# Recognition of a minor tail protein by an antibody Fv

The target was a minor tail protein, possibly a single domain of it. Its binding site consisted mostly of loops, with a short stretch of strand, and presented aromatic, aliphatic and charged side chains.

Target sequence: MGASLYPPPVAAPTVVTSGLTPGAGVTVNNFQGRKINGVCSFAFDLAVTTKFNAGATAPYNLADTVIATLPSGYWPARTVTALYSTGFADGECDVTTNGEVTIRTTNTYSIEVGETIRCSGAFVL

Starting Fv: VH: QVQLVQSGAEVKKPGASVKVSCKASGYTFTNFIIHWVRQAPGQGLEWVGWIFPKSGPTFYAQKFRGRVTMTRDTSISTAYMELSRLRSDDTAVYYCARARSPRERRAFEYWGRGTLVTVSS VL: QAVLTQPPSVSGAPGQRVTISCTGSSSNIGGGVFVHWYQQLPGTAPKLLIYGDDERPSGVPDRFSGSKSGTSASLAITGLQAEDEADYYCQSIDISLQEAVFGGGTQLTVL

Predicted structure:
Amino acid sequence: MGASLYPPPVAAPTVVTSGLTPGAGVTVNNFQGRKINGVCSFAFDLAVTTKFNAGATAPYNLADTVIATLPSGYWPARTVTALYSTGFADGECDVTTNGEVTIRTTNTYSIEVGETIRCSGAFVL
Amino acid sequence: QVQLVQSGAEVKKPGASVKVSCKASGYTFTNFIIHWVRQAPGQGLEWVGWIFPKSGPTFYAQKFRGRVTMTRDTSISTAYMELSRLRSDDTAVYYCARARSPRERRAFEYWGRGTLVTVSS
Amino acid sequence: QAVLTQPPSVSGAPGQRVTISCTGSSSNIGGGVFVHWYQQLPGTAPKLLIYGDDERPSGVPDRFSGSKSGTSASLAITGLQAEDEADYYCQSIDISLQEAVFGGGTQLTVL
Repeated sequence: MGASLYPPPVAAPTVVTSGLTPGAGVTVNNFQGRKINGVCSFAFDLAVTTKFNAGATAPYNLADTVIATLPSGYWPARTVTALYSTGFADGECDVTTNGEVTIRTTNTYSIEVGETIRCSGAFVL
Repeated sequence: QVQLVQSGAEVKKPGASVKVSCKASGYTFTNFIIHWVRQAPGQGLEWVGWIFPKSGPTFYAQKFRGRVTMTRDTSISTAYMELSRLRSDDTAVYYCARARSPRERRAFEYWGRGTLVTVSS
Repeated sequence: QAVLTQPPSVSGAPGQRVTISCTGSSSNIGGGVFVHWYQQLPGTAPKLLIYGDDERPSGVPDRFSGSKSGTSASLAITGLQAEDEADYYCQSIDISLQEAVFGGGTQLTVL
């Protein structure tokens, strides 16, 4: 009669809010990592303490900079791409197999002191 | 080259509103922040806020929130600043200024000639 | 009430060097934001003179220079000329408010 007549409930996600390591030039405002059914997602906000300069000439990229490292258990099996935005600047990050989130590109805008970098992504573990 | 042409002087009574215009030329209007800065007679410079013309976001100095509105019309490359509930201490020259570049958004390189707003009874 | 503190006036003779100070706090200059300087001739709009602490826009003579240390910045003018007589403003950003903030201005007189 009971549970054998219905599929079991889906397990609740594993959620963490700590363990994000900030890179140079930022501090962590908040972080959430989630895992469910072999899928990992993350989101974080970083406060900018040192300006990230856009390149002066095309393609106007930022110097490759590790802005955060995800906690162990929240690392992709292979490098994936995530996105960031400040409201002015936006672009791509790499998330490596060691959990390093590296900002790579910009839409021509520098990232200024006091701005917030919002970054999120999802991947299969 | 880069030019910012502002609307003419205004005389207003306390409690009224004023809308100052700033027509841009010589560059791609939507790519650069426009700042507004005022200067009361015999006084220093005071920042009012900025508008990013591409998508229209604004940011106002705390002192002016609730009284200032910044807008733009991208079809005529014109930014506007409207200040409401005017008081006599709003008497000032109001400047529009363009940010130096996307890399240097916080430096004001190109300035309009200013618009005198006089608030008197 | 200017957020950044500048002397109200300075003076110098032609050919001499003058400096104009700009003192802030950890909430602005001391927090790693750049300082910019403007020259305002009587009856005119401000002109960007120095940006990014020490960079000169095209057309600004190299006798104008900027520097920053700790919570303070300085504008130096060497080889002082009569046409340098103007008001000078420093500008930075209040980090927590994300607002541009100006010094009170310094009137330079050339004697």

Antibody residues carry the prefix HC (heavy chain) or LC (light chain), and unprefixed residues belong to the target. Numbering runs sequentially along each chain. All structures and effects on binding were computed rather than measured, reflecting how a structure prediction model judged the interface.

At the start, HC I33, HC W50 and HC F52 gathered around target F88, while HC N31, HC F52 and HC P102 met Y109. CDR-H3 also formed salt bridges with K51, E112 and E115, and the light chain lay against K51, V113 and G114. Each mutant was made from, and compared with, the best design so far, called the working design.

## CDR-L1 and target K51

HC S55N + LC F34D was predicted to stabilize the complex. In CDR-L1, LC F34 had rested against K51, and the aspartate formed a salt bridge with that lysine instead. HC R103 also gained contact with N53. HC position 55, in CDR-H2, had no consistent partner before or after. Charge pairing was the likelier source of the gain, although neither mutation was tested alone. Both entered the working design.

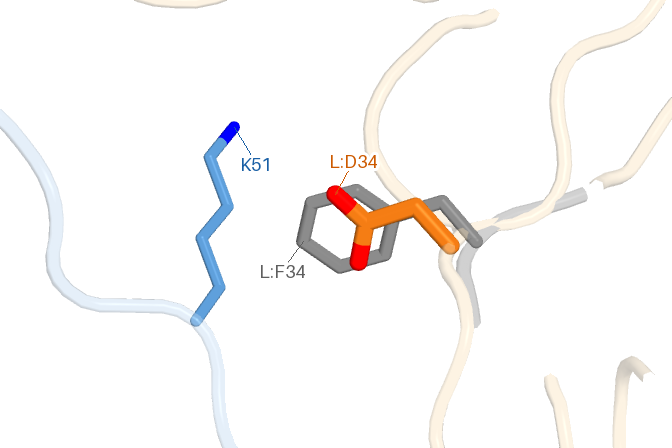
LC F34D beside target K51, with the old side chain in gray, the new one in orange and the target in blue. The close-ups each come from a single predicted structure, whose polar contacts are dashed; the text follows the consensus of the predictions, so the two can differ.

LC G32I + LC D34G was strongly disfavored by the calculation, which could not place the antibody reliably. LC G32 had only grazed V113, whereas LC D34 had paired with K51. Glycine could not supply that salt bridge, and a branched isoleucine in place of LC G32 may also have strained CDR-L1.

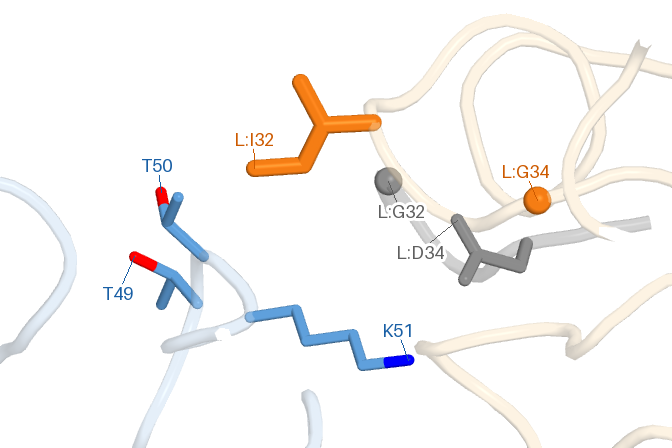
LC G32I + LC D34G with target T49, T50 and K51.

## CDR-H3 between the target's aromatic and acidic residues

HC P57K + HC R105H left predicted stability about the same, and the pair was not kept. HC R105 had lain against F88 and Y109 while forming a salt bridge with E115. Histidine preserved the aromatic contacts, added packing against E112 and hydrogen-bonded to E115, suggesting that a full positive charge was dispensable here. The new CDR-H2 lysine brushed G87, where proline had made no lasting contact. Meanwhile, HC E104 and LC D34 came close to the like-charged E112.

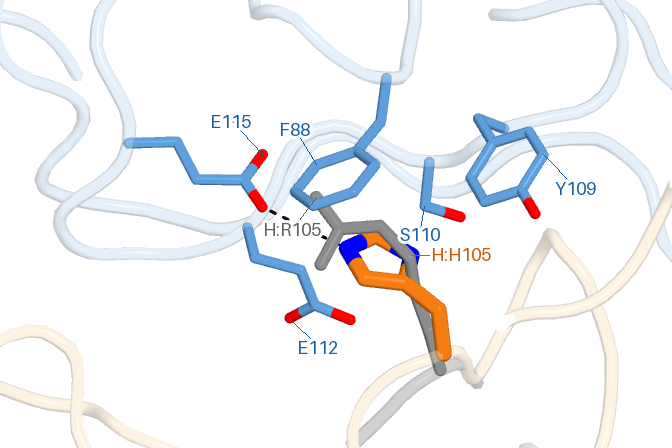
HC R105H among target F88, Y109, E112 and E115.

HC R105F was predicted to destabilize the complex greatly, and no dependable binding geometry emerged. Phenylalanine could in principle have packed against F88 and Y109, but it offered no polar group to E115. Covering a carboxylate without replacing its hydrogen bonds to water is costly, which may explain the result.

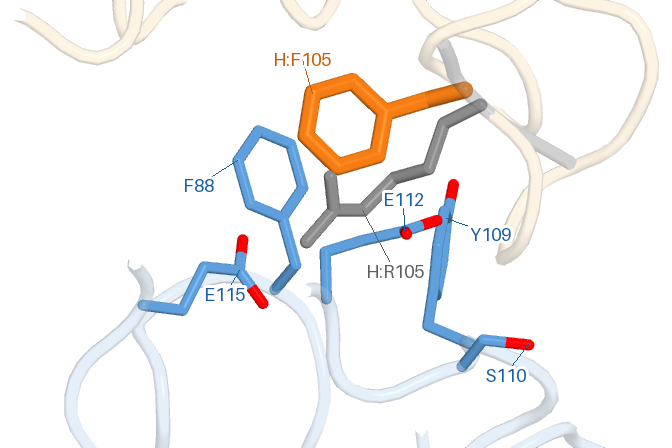
HC R105F overlaid on the earlier design's pose, near target F88, Y109, E112 and E115.

HC R105Y + LC G31A was favored by the calculation and became the working design. The tyrosine packed against F88, Y109 and E112, and a hydrogen bond to E115 replaced the arginine's salt bridge. Neighboring HC R106 gained its own salt bridge to E115. These changes apparently outweighed the loss of contact between LC Q98 and G114 and the approach of HC E104 and LC D34 to E112. In CDR-L1, alanine skimmed T49 and V113 just as glycine had, so the contacts pointed to the tyrosine, though its effect was not isolated.

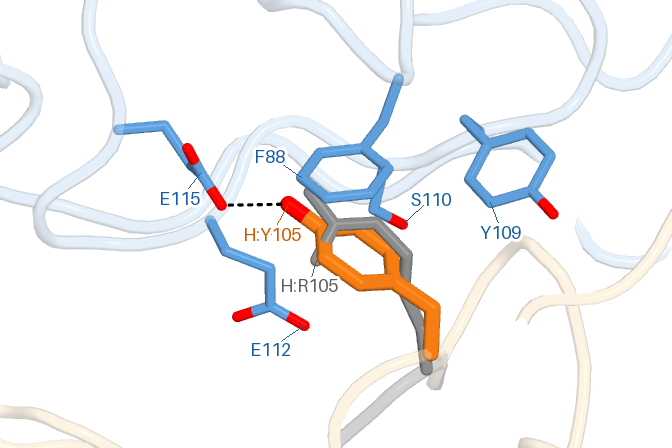
HC R105Y among target F88, Y109, E112 and E115.

## The loops around target Y109, V113 and G114

The calculation strongly disfavored HC N31L + LC G32W, leaving the binding mode uncertain. HC N31, in CDR-H1, had made a backbone hydrogen bond with Y109, and LC G32 had lain at the fringe of V113. Leucine need not abolish a backbone interaction, so the replacement of a flexible glycine by bulky tryptophan was a plausible cause, but either mutation could have contributed.

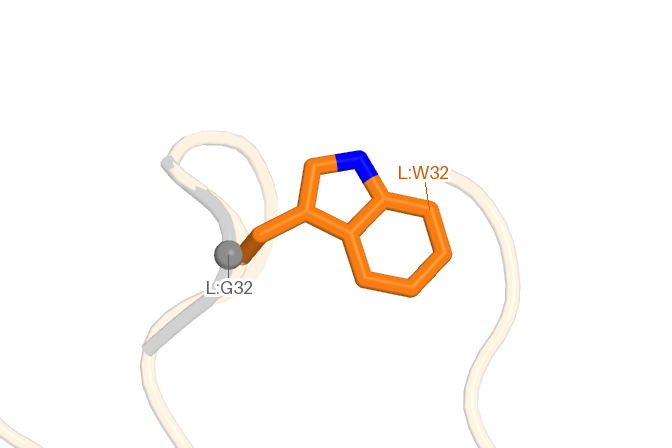
LC G32W overlaid on the earlier design's pose, with no target residue near enough to be drawn.

LC I95T was predicted to destabilize the complex. This CDR-L3 position lay against G114 with either side chain, so the contacts did not explain the difference. The smaller, more polar threonine may have covered the surface less effectively.

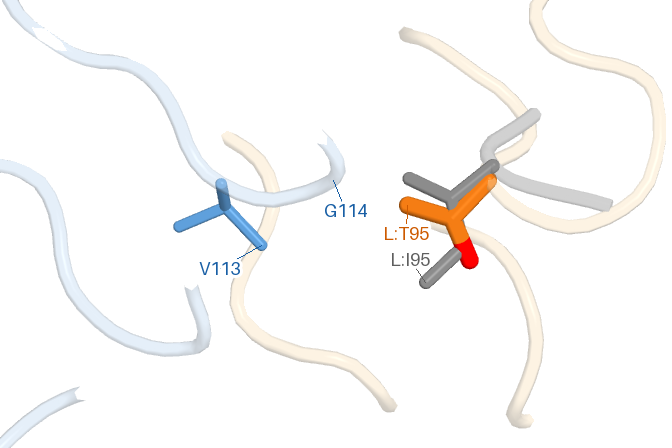
LC I95T beside target V113 and G114.

For HC F52L + HC R106N, a large destabilization was predicted, with no trustworthy arrangement of the partners. HC F52, in CDR-H2, had leaned on Y109. HC R106, in CDR-H3, had packed along E112, formed salt bridges with E112 and E115, and hydrogen-bonded to the V113 backbone. Asparagine lacked the reach and charge to reproduce this network, though losing the aromatic ring in CDR-H2 may have mattered too.

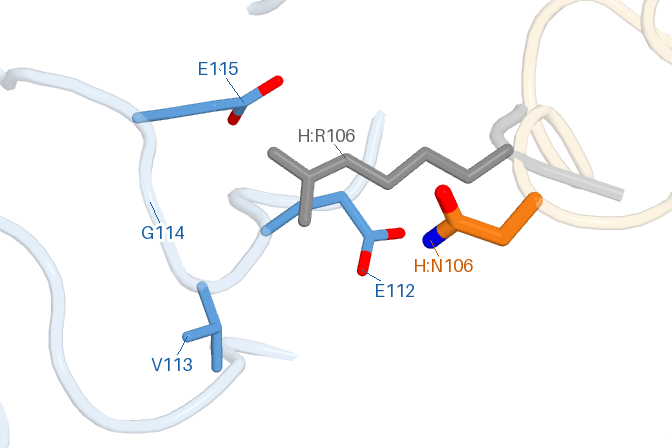
HC R106N with target E112, V113, G114 and E115.

## Polar contacts along CDR-H3

HC P102T was neither favored nor disfavored by the calculation, and proline stayed. Threonine retained the packing against T108 and Y109 and the backbone-to-backbone hydrogen bond with S110, while adding hydrogen bonds to the side chain and backbone of T108. These may simply have replaced bonds to water, yielding little net benefit.

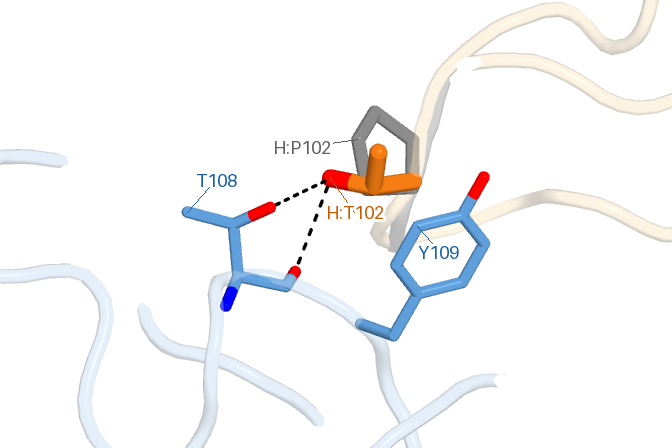
HC P102T beside target T108 and Y109.

HC Y105F was strongly disfavored, and the calculation found no convincing placement for the Fv. This mutation removed only the hydroxyl that had bonded to E115, leaving the ring that had met F88, Y109 and E112. Together with HC R105F, it suggested that an aromatic ring here needed a polar group to satisfy the glutamate.

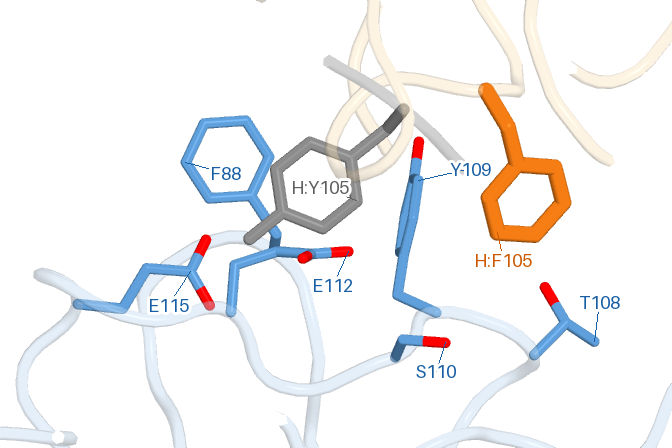
HC Y105F among target F88, Y109, E112 and E115.

HC R103N + HC E104Y was predicted to destabilize the complex severely. Asparagine kept the arginine's backbone-mediated hydrogen bonds with K51, A54 and S110, and added a hydrogen bond to N53 and packing against A54. HC P102 also gained a backbone hydrogen bond to S110. The tyrosine, however, made only glancing contact with K51, where glutamate had formed a salt bridge. The lost charge pair was the more likely cause, and the added contacts evidently did not compensate.

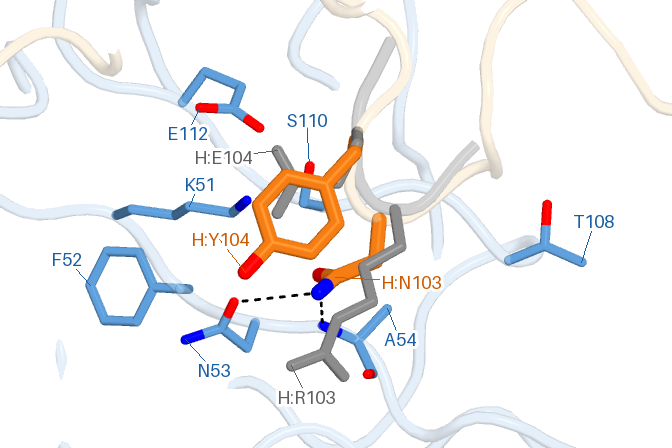
HC R103N + HC E104Y with target K51, N53, A54, S110 and E112.

## Nonpolar surfaces at target F88 and V113

HC W50I + LC V33L was heavily disfavored by the calculation. Each new residue kept its predecessor's partner, F88 for the CDR-H2 isoleucine and V113 for the CDR-L1 leucine. Elsewhere, HC I33 gained packing and a backbone hydrogen bond with Y109, but the salt bridges from HC R106 to E115 and from LC D34 to K51 disappeared. Reshaping the nonpolar contacts may have shifted the Fv enough to disturb these charge pairs.

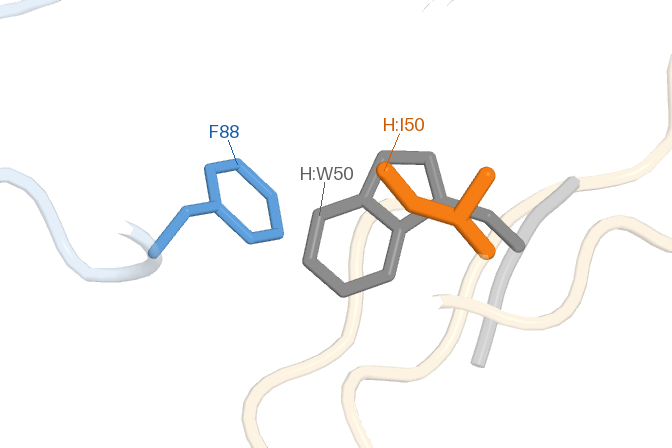
HC W50I beside target F88.

LC I93Y was predicted to stabilize the complex and was carried into the working design. The CDR-L3 isoleucine had made no persistent target contact, and the longer tyrosine just reached V113. So light a touch hardly explained the gain, and better support of the neighboring loops was only a possibility.

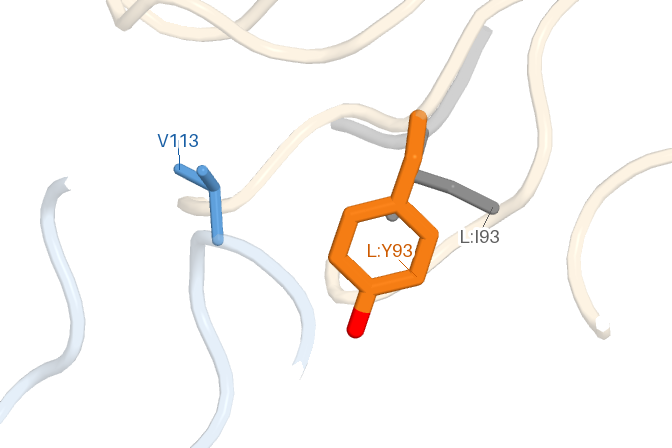
LC I93Y beside target V113.

LC Y93L + LC I95W brought a large predicted destabilization, and the bound arrangement could not be resolved. LC Y93 had been at the edge of V113, while LC I95 had fitted against V113 and G114. Tryptophan may have been too large for that fit, and leucine may have surrendered whatever the tyrosine had provided.

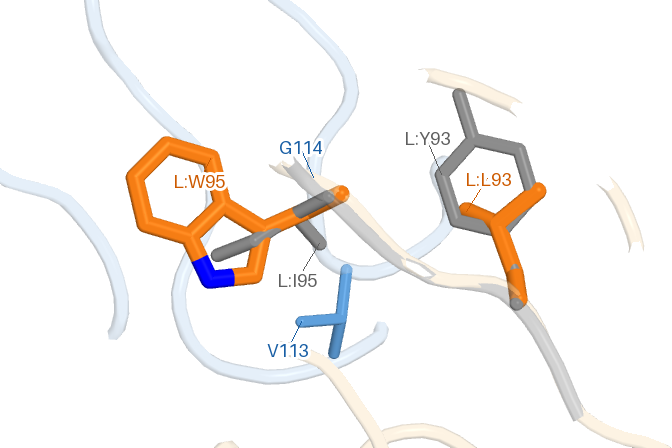
LC Y93L + LC I95W overlaid on the earlier design's pose, near target V113 and G114.

## Target Y109 and the charges at K51 and E115

The calculation strongly disfavored HC P102D + LC D34K and gave no reliable model of the complex. The lysine put a positive charge where aspartate had paired with K51, probably turning attraction into repulsion despite the nearby E112. In CDR-H3, the new aspartate put a charge where proline had packed against T108 and Y109, a possible further cost that neutral threonine had avoided.

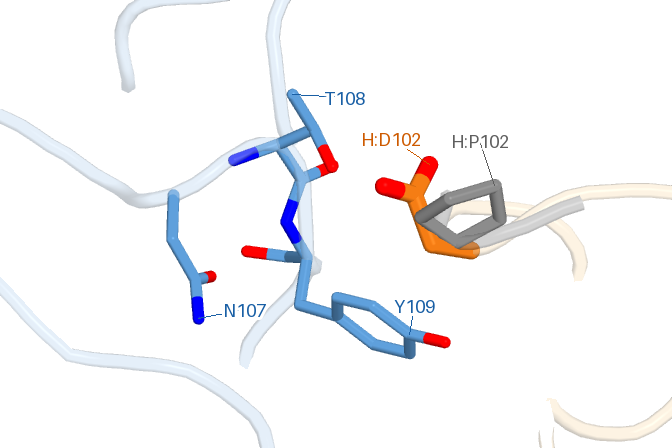
HC P102D overlaid on the earlier design's pose, near target N107, T108 and Y109.

HC N31T + HC Y105I was predicted to destabilize the complex. Threonine preserved the CDR-H1 backbone hydrogen bond with Y109. Isoleucine still contacted F88, Y109 and E112 but could not hydrogen-bond to E115. HC R106 lost its salt bridges to E112 and E115, and HC F52 lost contact with Y109, although HC R103 gained packing against A54. Nonpolar packing alone again seemed insufficient at HC position 105, but the contacts did not show why this mutant fared less badly than those with phenylalanine.

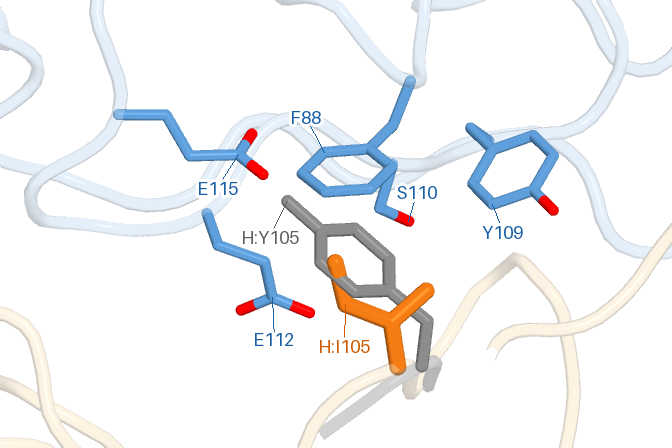
HC Y105I among target F88, Y109, E112 and E115.

HC N31D + HC Y105F was strongly disfavored by the calculation, with no well-defined binding mode. The hydroxyl serving E115 was again absent. Since HC Y105F alone had produced a similar outcome, little could be inferred about aspartate at the CDR-H1 contact with Y109, except that it offered no rescue.

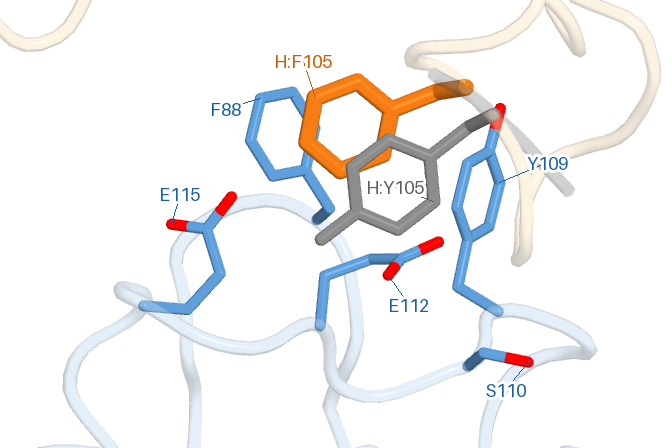
HC Y105F overlaid on the earlier design's pose, near target F88, Y109, E112 and E115.

## The interface as a whole

The best design carried HC S55N + HC R105Y + LC G31A + LC F34D + LC I93Y. The calculation strongly favored it over the starting Fv and predicted its interface with confidence.

Final Fv: VH: QVQLVQSGAEVKKPGASVKVSCKASGYTFTNFIIHWVRQAPGQGLEWVGWIFPKNGPTFYAQKFRGRVTMTRDTSISTAYMELSRLRSDDTAVYYCARARSPREYRAFEYWGRGTLVTVSS VL: QAVLTQPPSVSGAPGQRVTISCTGSSSNIGAGVDVHWYQQLPGTAPKLLIYGDDERPSGVPDRFSGSKSGTSASLAITGLQAEDEADYYCQSYDISLQEAVFGGGTQLTVL

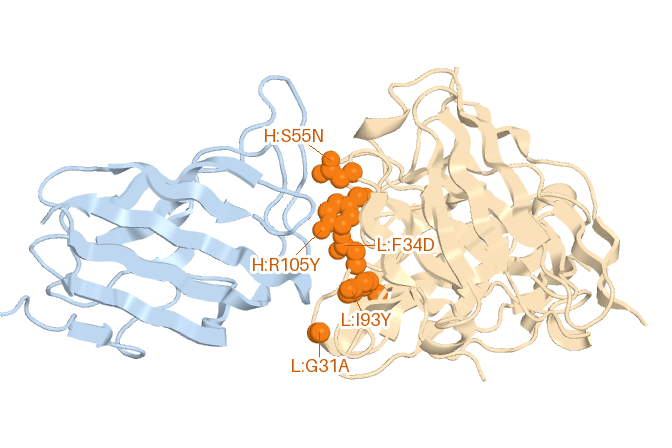
The final complex, with the target in pale blue, the Fv in pale orange and side chains that differ from the start as orange spheres.

The predictions favored an interface carried by CDR-H3. HC position 105 was best served by a side chain that both packed against F88 and Y109 and offered E115 a polar partner, as tyrosine did. Around it, the favored designs matched the target's charges, with HC R106 facing E112 and E115, and HC E104 and LC D34 facing K51. They also kept the aromatic HC W50 and HC F52 against F88, the aliphatic LC V33 and LC I95 at the V113 and G114 surface, and tyrosine at LC position 93. HC position 102 accepted proline or threonine.

The clearest choices to avoid, by prediction, were phenylalanine at HC position 105 and, less severely, threonine at LC position 95. On the less direct evidence of paired mutations, the calculation also disfavored removing or reversing the charges at HC positions 104 and 106 and LC position 34, shrinking the CDR-H2 aromatics, and adding bulk at LC G32 or LC I95.